# Minibinder variants against a Bacillaceae glyoxalase-family protein

The target is a glyoxalase/fosfomycin resistance/dioxygenase domain-containing protein from Bacillaceae.

Target sequence: MRFHHLGLEVFSIDDSLSFYCGYLQFELEQVLLLGGEKIYFLTNGGLRLELVESKEAPNMHICFEVKEFPANLPADKEYHSYENGWESCFFNNGEGQLIELLKRN

Starting binder sequence: QSINELVREAMRQVPDDIVRYMAKTHARALGKPQSFLDEVDRMNSADRREALRRLAAQAQAAQGGRLRGSRRAR

Predicted structure:
Amino acid sequence: MRFHHLGLEVFSIDDSLSFYCGYLQFELEQVLLLGGEKIYFLTNGGLRLELVESKEAPNMHICFEVKEFPANLPADKEYHSYENGWESCFFNNGEGQLIELLKRN
Amino acid sequence: QSINELVREAMRQVPDDIVRYMAKTHARALGKPQSFLDEVDRMNSADRREALRRLAAQAQAAQGGRLRGSRRAR
């Protein structure tokens, strides 16, 4: 599996775009509408950010791209499929870190 | 190579300015005082990354342990 993005829920997408794109020189890679959420992908070098405007208590996750989901994922994993054919699986790594595995078909 | 090792490697690649911004964002959302935010600014990079990890876990617990941080599937 390979690192895909750092997922960040942000309180103000406009403020975050000003910070990342205006101050830190990230480039807007892609904007998607998946499952009713507007998702902003930003890149700078080898780092990709996924920004979603969200509620006041932000979550953070780390996403790895996979060709296939491992069979031994935690029983409480959350599986999602999206309109564009992407599939995700979310789980906690036992150390408080939220993980996404992303399969793109 | 374990998923936990991959996570640690990925987090090391995140620039410290981003780690600091996110740590302070989580701290504000949890109602931490300004003195805590000032402490984050004085931390070295390793301590700041650990602070972010703890703050993110606290924020997740405050939301009832929700696994998914996004609504993009529903």
């Amino acid at each position: 599996m390979r690192f895909h993005h750092l997922g960040l829920e942000v309180f103000s997408i406009d403020d975050s775009l000003s910070f990342y794109c205006g101050y830190l020189q990230f480039e807007l890679e892609q904007v998607l509408l998946l499952g009713g959420e507007k998702i902003y992908f930003l890149t700078n070098g080898g780092l990709r950010l996924e920004l979603v405007e969200s509620k006041e208590a932000p979550n953070m996750h780390i996403c790895f791209e996979v060709k296939e989901f491992p069979a031994n994922l935690p029983a409480d994993k959350e599986y999602h499929s999206y309109e564009n054919g992407w599939e995700s699986c979310f789980f906690n790594n036992g150390e408080g870190q939220l993980i996404e595995l992303l399969k793109r078909n | 190579q374990s998923i936990n090792e991959l996570v640690r490697e990925a987090m090391r690649q995140v620039p410290d300015d981003i780690v600091r911004y996110m740590a302070k964002t989580h701290a504000r959302a949890l109602g931490k005082p300004q003195s805590f935010l000032d402490e984050v600014d004085r931390m070295n990079s390793a301590d700041r990354r650990e602070a972010l990890r703890r703050l993110a876990a606290q924020a997740q617990a405050a939301q009832g342990g929700r696994l998914r941080g996004s609504r993009r599937a529903r």

All structures and effects on binding described here are computed predictions, not measurements.

## 1. R68E

R68E leaves predicted binding about the same, so the starting design remains the reference. In the binder's C-terminal tail, R68 lies against target H80 and F90. Glutamate keeps the F90 contact and meets target H61, but sits near the like charges of target E9 and E50, while binder R66 loses its salt bridge to E9. The contacts do not explain why this is tolerated.

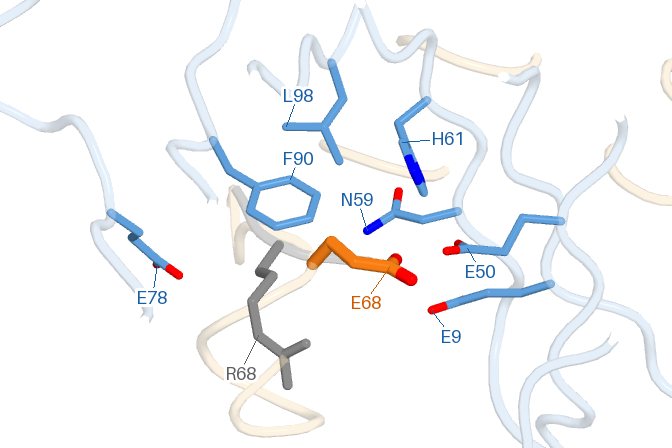
R68E, with the old side chain in gray, the new one in orange and target residues, including E9, E50, H61 and F90, in blue. The close-ups each come from a single predicted structure, whose polar contacts are dashed; a bond that most other predictions lack is treated as absent in the text.

## 2. R71Y

The R71Y mutant is predicted to bind better and becomes the reference. This tail position keeps its backbone hydrogen bond to target E37, while its packing shifts from E37 to target Y82. Contact between the aromatic side chains may account for the gain.

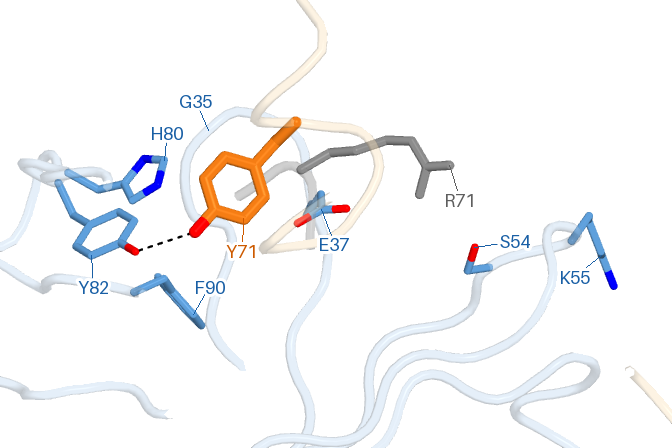
R71Y near target E37, H80, Y82 and F90.

## 3. Q60A

Predicted affinity is lower with Q60A, which is dropped. Q60, in binder helix 4, skims target N59, N92, G96 and L98, whereas alanine only grazes G96. Binder L52 also loses target M60, and binder H26 shifts from target P58 to N59. The longer side chain may therefore help seat its neighbors despite making little contact itself.

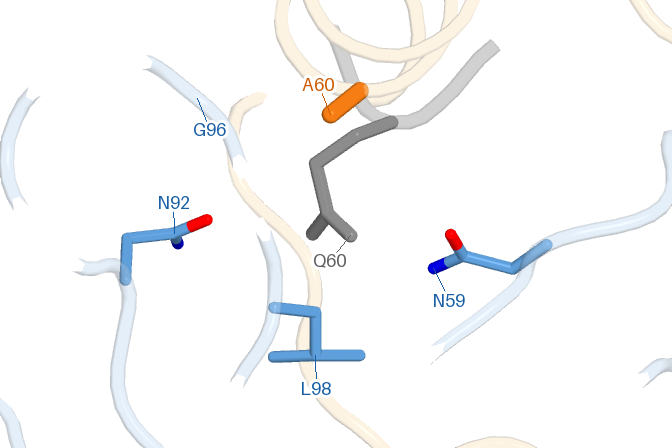
Q60A beside target N59, N92, G96 and L98.

## 4. L6F

L6F, in binder helix 1, weakens the modelled interaction, and leucine stays. Both side chains rest on target M1 and F64, although elsewhere binder Q63 loses its packing against target A57. The rigid ring finds no new partner and possibly fits this nonpolar patch less well than leucine.

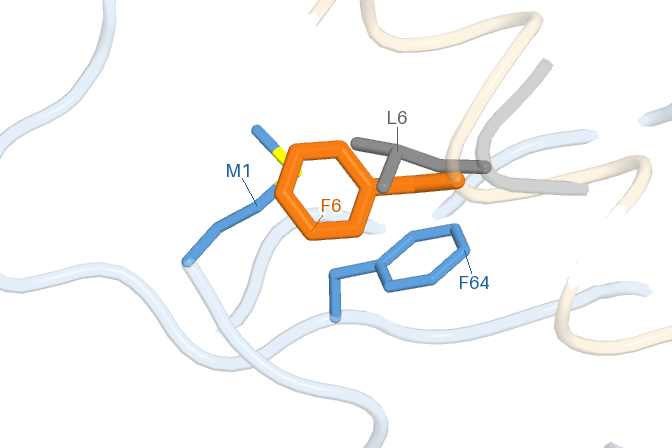
Binder replacement L6F with target M1 and F64.

## 5. R72L

With R72L, predicted affinity is essentially unchanged, and the reference stands. Either side chain at this tail position lies against target H80, suggesting that the contact needs no positive charge. A hydrogen bond from binder N4 to target E95 disappears without evident cost.

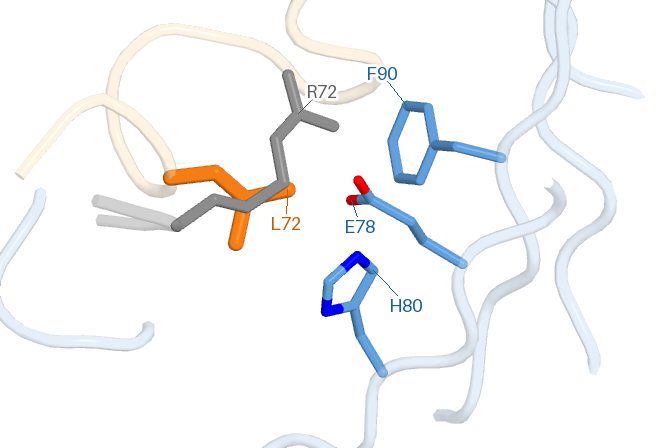
R72L alongside target E78, H80 and F90.

## 6. R74H

The R74H mutant is about as likely to bind as the reference, by the model, and is not kept. The terminal arginine only brushes target G35 and E37, and histidine has no lasting partner. Elsewhere, binder A10 and P15 gain contact with target F64 and L47, respectively, while binder A56 loses target M60.

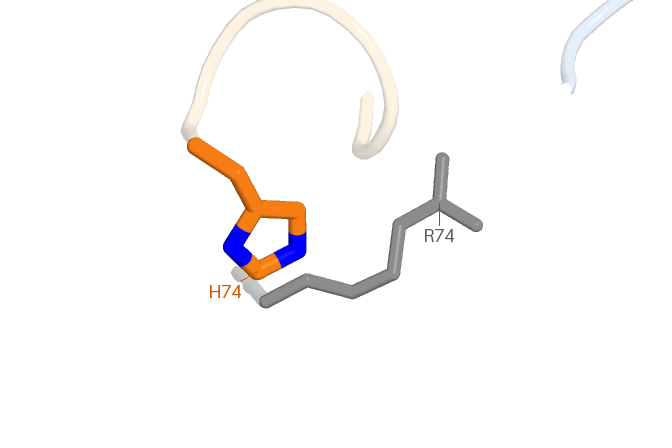
R74H, with the old binder superposed on the new pose and no target residue near enough to draw.

## 7. R53L

R53L makes predicted binding much stronger and joins R71Y in the reference. Both residues, in binder helix 4, pack against target Q97, but the leucine's backbone also hydrogen-bonds to it.

Packing changes farther away too. Binder A10, Q13 and V14 gain target F64, F3 and L47, respectively, while binder M11, I18 and M22 lose target I62, Y20 and M60. A compact, nonpolar side chain may let the helices settle more favorably, so the large gain need not come from the hydrogen bond alone.

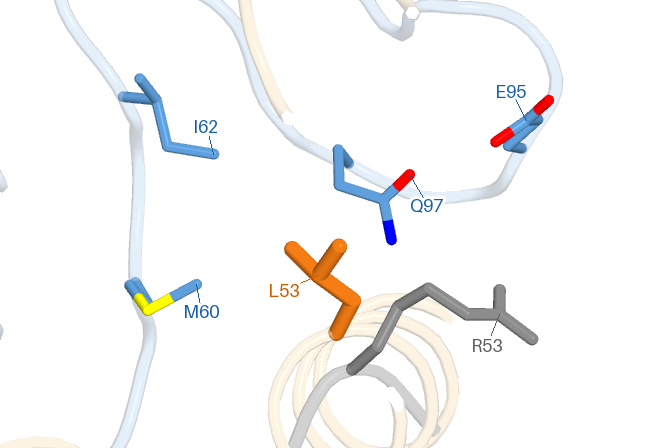
R53L among target M60, I62, E95 and Q97.

## 8. Y21K

Y21K has little effect on the modelled interaction, so tyrosine is retained. In binder helix 2, Y21 touches target F19 and Y20, whereas lysine reaches only F19. Binder I18 picks up Y20 and binder P15 meets target L47, which may compensate, although binder Q63 loses its hydrogen bond to target N59.

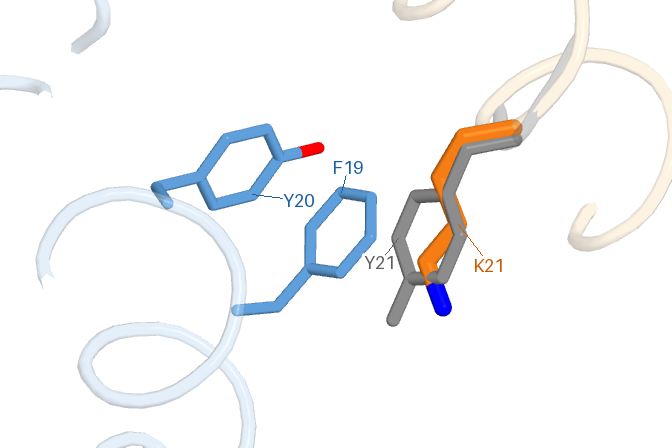
Y21K next to target F19 and Y20.

## 9. P15M

The P15M mutant is far less likely to bind, by the model, and is discarded. P15 sits in the loop between binder helices 1 and 2, in marginal contact with target L47. The mutant cannot be placed reliably on the target, so its contacts cannot be interpreted. Proline restricts the backbone and plausibly holds this loop in a shape that presents both helices to the target.

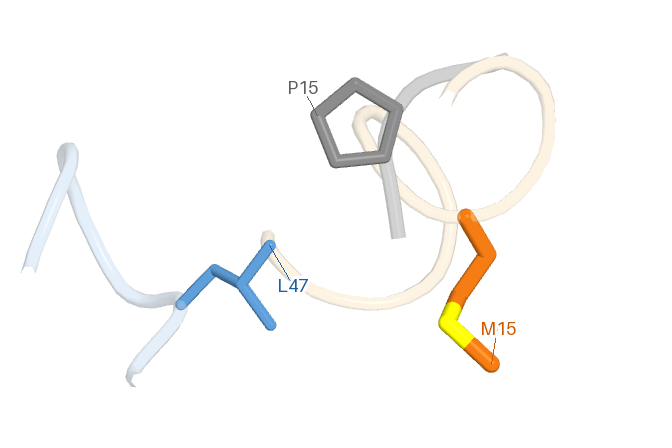
P15M near target L47, with the mutant superposed on the earlier design's pose.

## 10. Y71R

Y71R restores the starting residue and leaves predicted affinity about level, so the reference keeps tyrosine. In this reference, Y71 has no persistent target contact. Arginine forms a salt bridge with target E9, and binder R68 gains one with target E50, without net benefit. The earlier advantage of tyrosine apparently depends on the rest of the design.

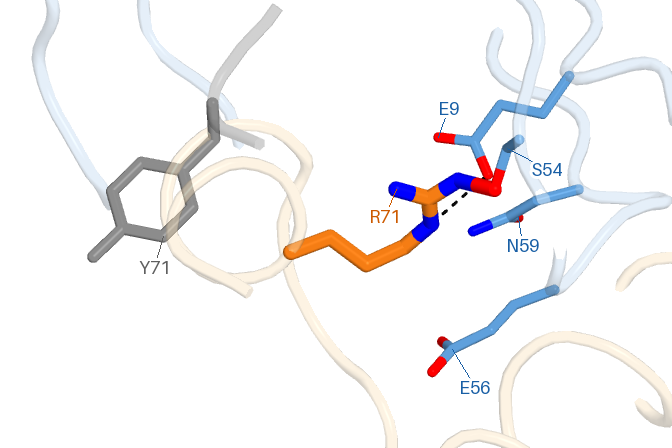
Y71R with target E9, S54, E56 and N59, the old binder overlaid on the new pose.

## 11. Q63H

Predicted binding is similar with Q63H, which is not carried forward. From binder helix 4, Q63 hydrogen-bonds to target N59 and to the backbone of target E56 and P58. Histidine keeps only the bond to E56 and also packs against that residue. The other bonds seem either dispensable or offset by this packing.

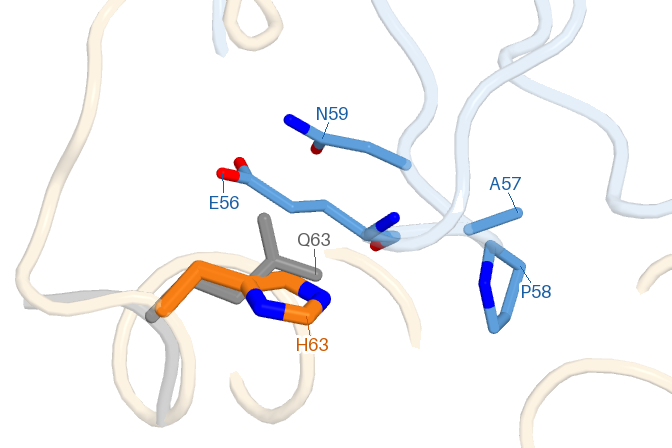
Q63H beside target E56, A57, P58 and N59.

## 12. G69H

The G69H mutant is predicted to bind about as well as the reference, which stays in place. Glycine at this tail position lightly touches target E9, whereas histidine reaches target V52. That contact may be balanced by losses nearby: binder Q63 gives up its hydrogen bond to the target E56 backbone, and binder L67 parts from target K77.

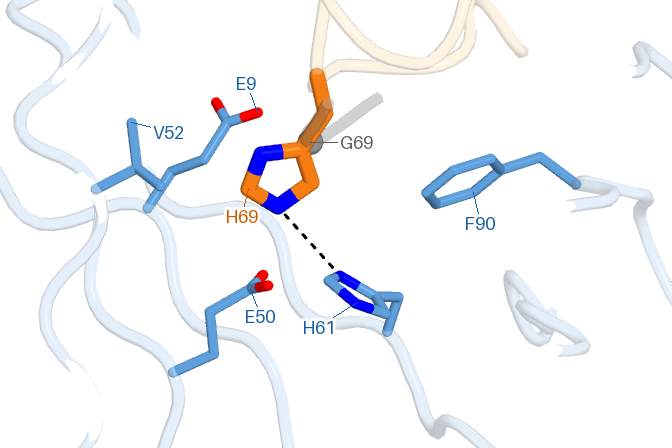
G69H among target E9, E50, V52 and H61.

## 13. Y71N

Y71N hardly alters the modelled interaction and is set aside. Tyrosine lacks a steady partner here, and asparagine only grazes target E37, so little is at stake locally. Binder H26 gains contact with target M60 and binder R66 forms a salt bridge with target E56, while binder Q63 loses its bond to target N59.

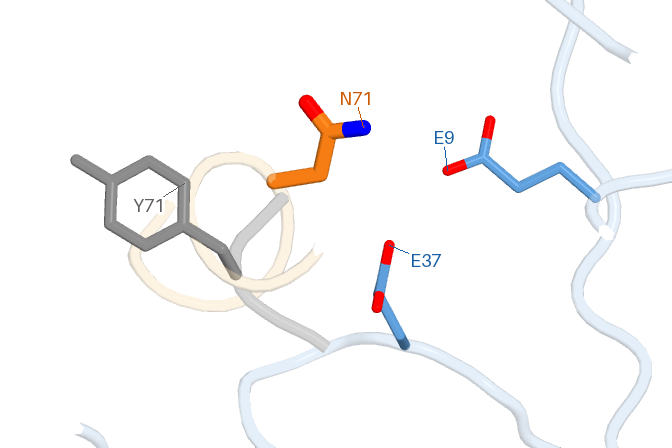
Y71N near target E9 and E37, with the old binder aligned to the new pose.

## 14. R72K

Predicted affinity holds steady with R72K, and arginine remains. R72 has no stable contact in this reference, whereas lysine lies against target E37. Salt bridges appear from binder R66 to target E9 and E56 and from binder R68 to target E50, while the bond from binder Q63 to target N59 is lost. Ion pairs on a presumably mobile tail may barely repay the cost of shedding water and becoming ordered.

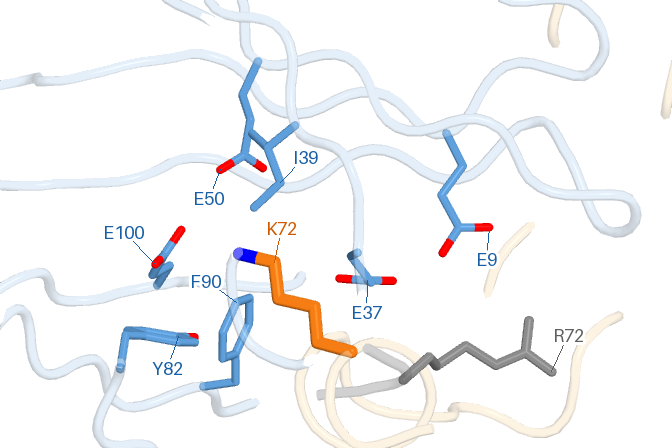
R72K with target E9, E37, E50 and Y82.

## 15. A73N

A73N makes no appreciable difference to predicted binding and is not adopted. Alanine, near the tail's tip, has no consistent partner, and asparagine comes only into glancing contact with target G35. Binder I18 loses its packing against target L24 without an apparent penalty.

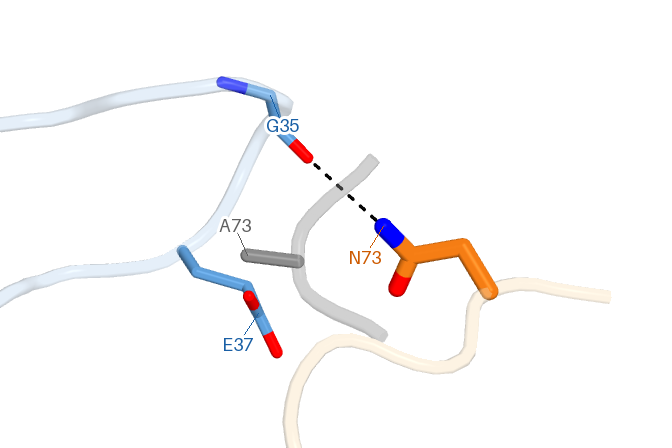
A73N near target G35 and E37, with the old binder placed on the new pose.

## 16. M22L

M22L strengthens the modelled interaction and is carried into the reference. In binder helix 2, methionine contacts target L6 and L8, while leucine keeps only L8. Binder P15 and I18 gain target L47 and Y20, respectively, though binder Y21 loses Y20 and binder Q63 loses its bond to target N59. The branched, less flexible leucine may suit this nonpolar strand surface and help its neighbors pack.

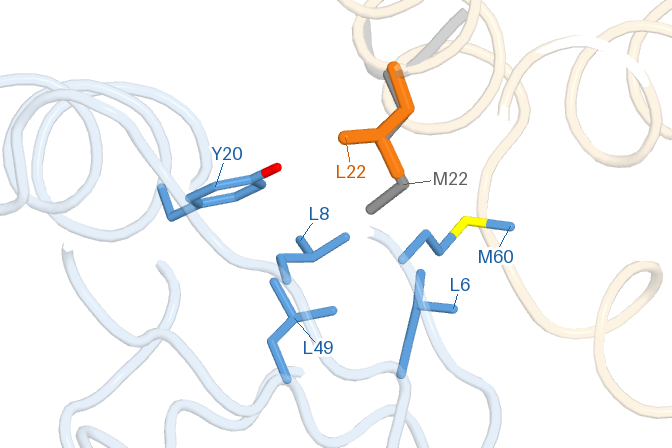
M22L among target L6, L8, Y20, L49 and M60.

## 17. Y71D

The Y71D mutant is about equally likely to bind, by the model, and the reference is unchanged. Tyrosine now rests against target E37, which aspartate scarcely reaches, and binder Q63 regains its hydrogen bond to target N59. The negative charge is probably tolerated near this acidic surface because it hardly engages it.

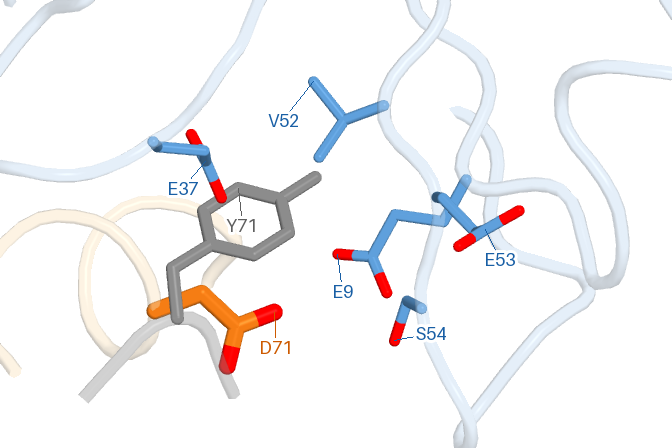
Y71D alongside target E9, E37, V52 and S54.

## The final design and the target's preferences

The best design overall is M22L/R53L/R71Y. It is predicted to bind far better than the start, and its interface is modelled with confidence.

Final binder sequence: QSINELVREAMRQVPDDIVRYLAKTHARALGKPQSFLDEVDRMNSADRREALLRLAAQAQAAQGGRLRGSYRAR

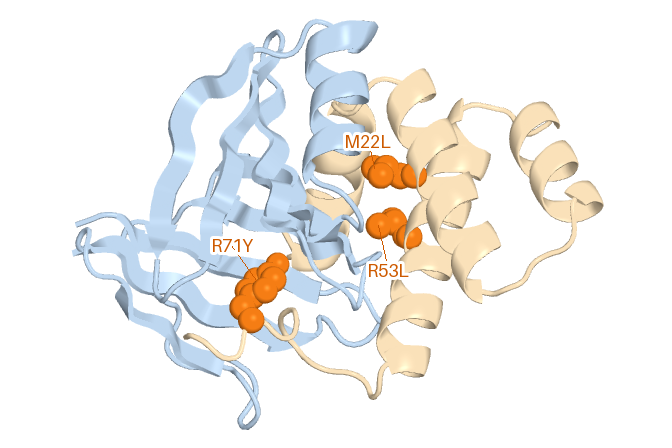
The whole final complex, with the target in pale blue, the binder in pale orange and the M22L/R53L/R71Y side chains as orange spheres.

The predictions favor a largely nonpolar interface. Binder I3, L6, V7 and A10 gather around target F64, while binder V14 and P15 cover target L47. Binder I18 meets target Y20, L24 and F26, and binder L52 and A56 meet target M60. Binder N4 and R8 add polar contacts with target E95.

Leucine is favored over methionine at binder position 22, against target L8, and strongly over arginine at 53, beside target Q97. In the tail, binder L67 nestles against target F90, F91 and L98, and arginines pair with target glutamates, but extra salt bridges bring no clear predicted gain. Tyrosine at binder position 71 helps in the starting background, yet arginine, asparagine and aspartate do about as well in later ones.

The predictions also favor keeping binder L6, Q60 and especially P15. The replacements to avoid are the bulkier phenylalanine at 6, the shorter alanine at 60 and, above all, methionine in place of the loop proline.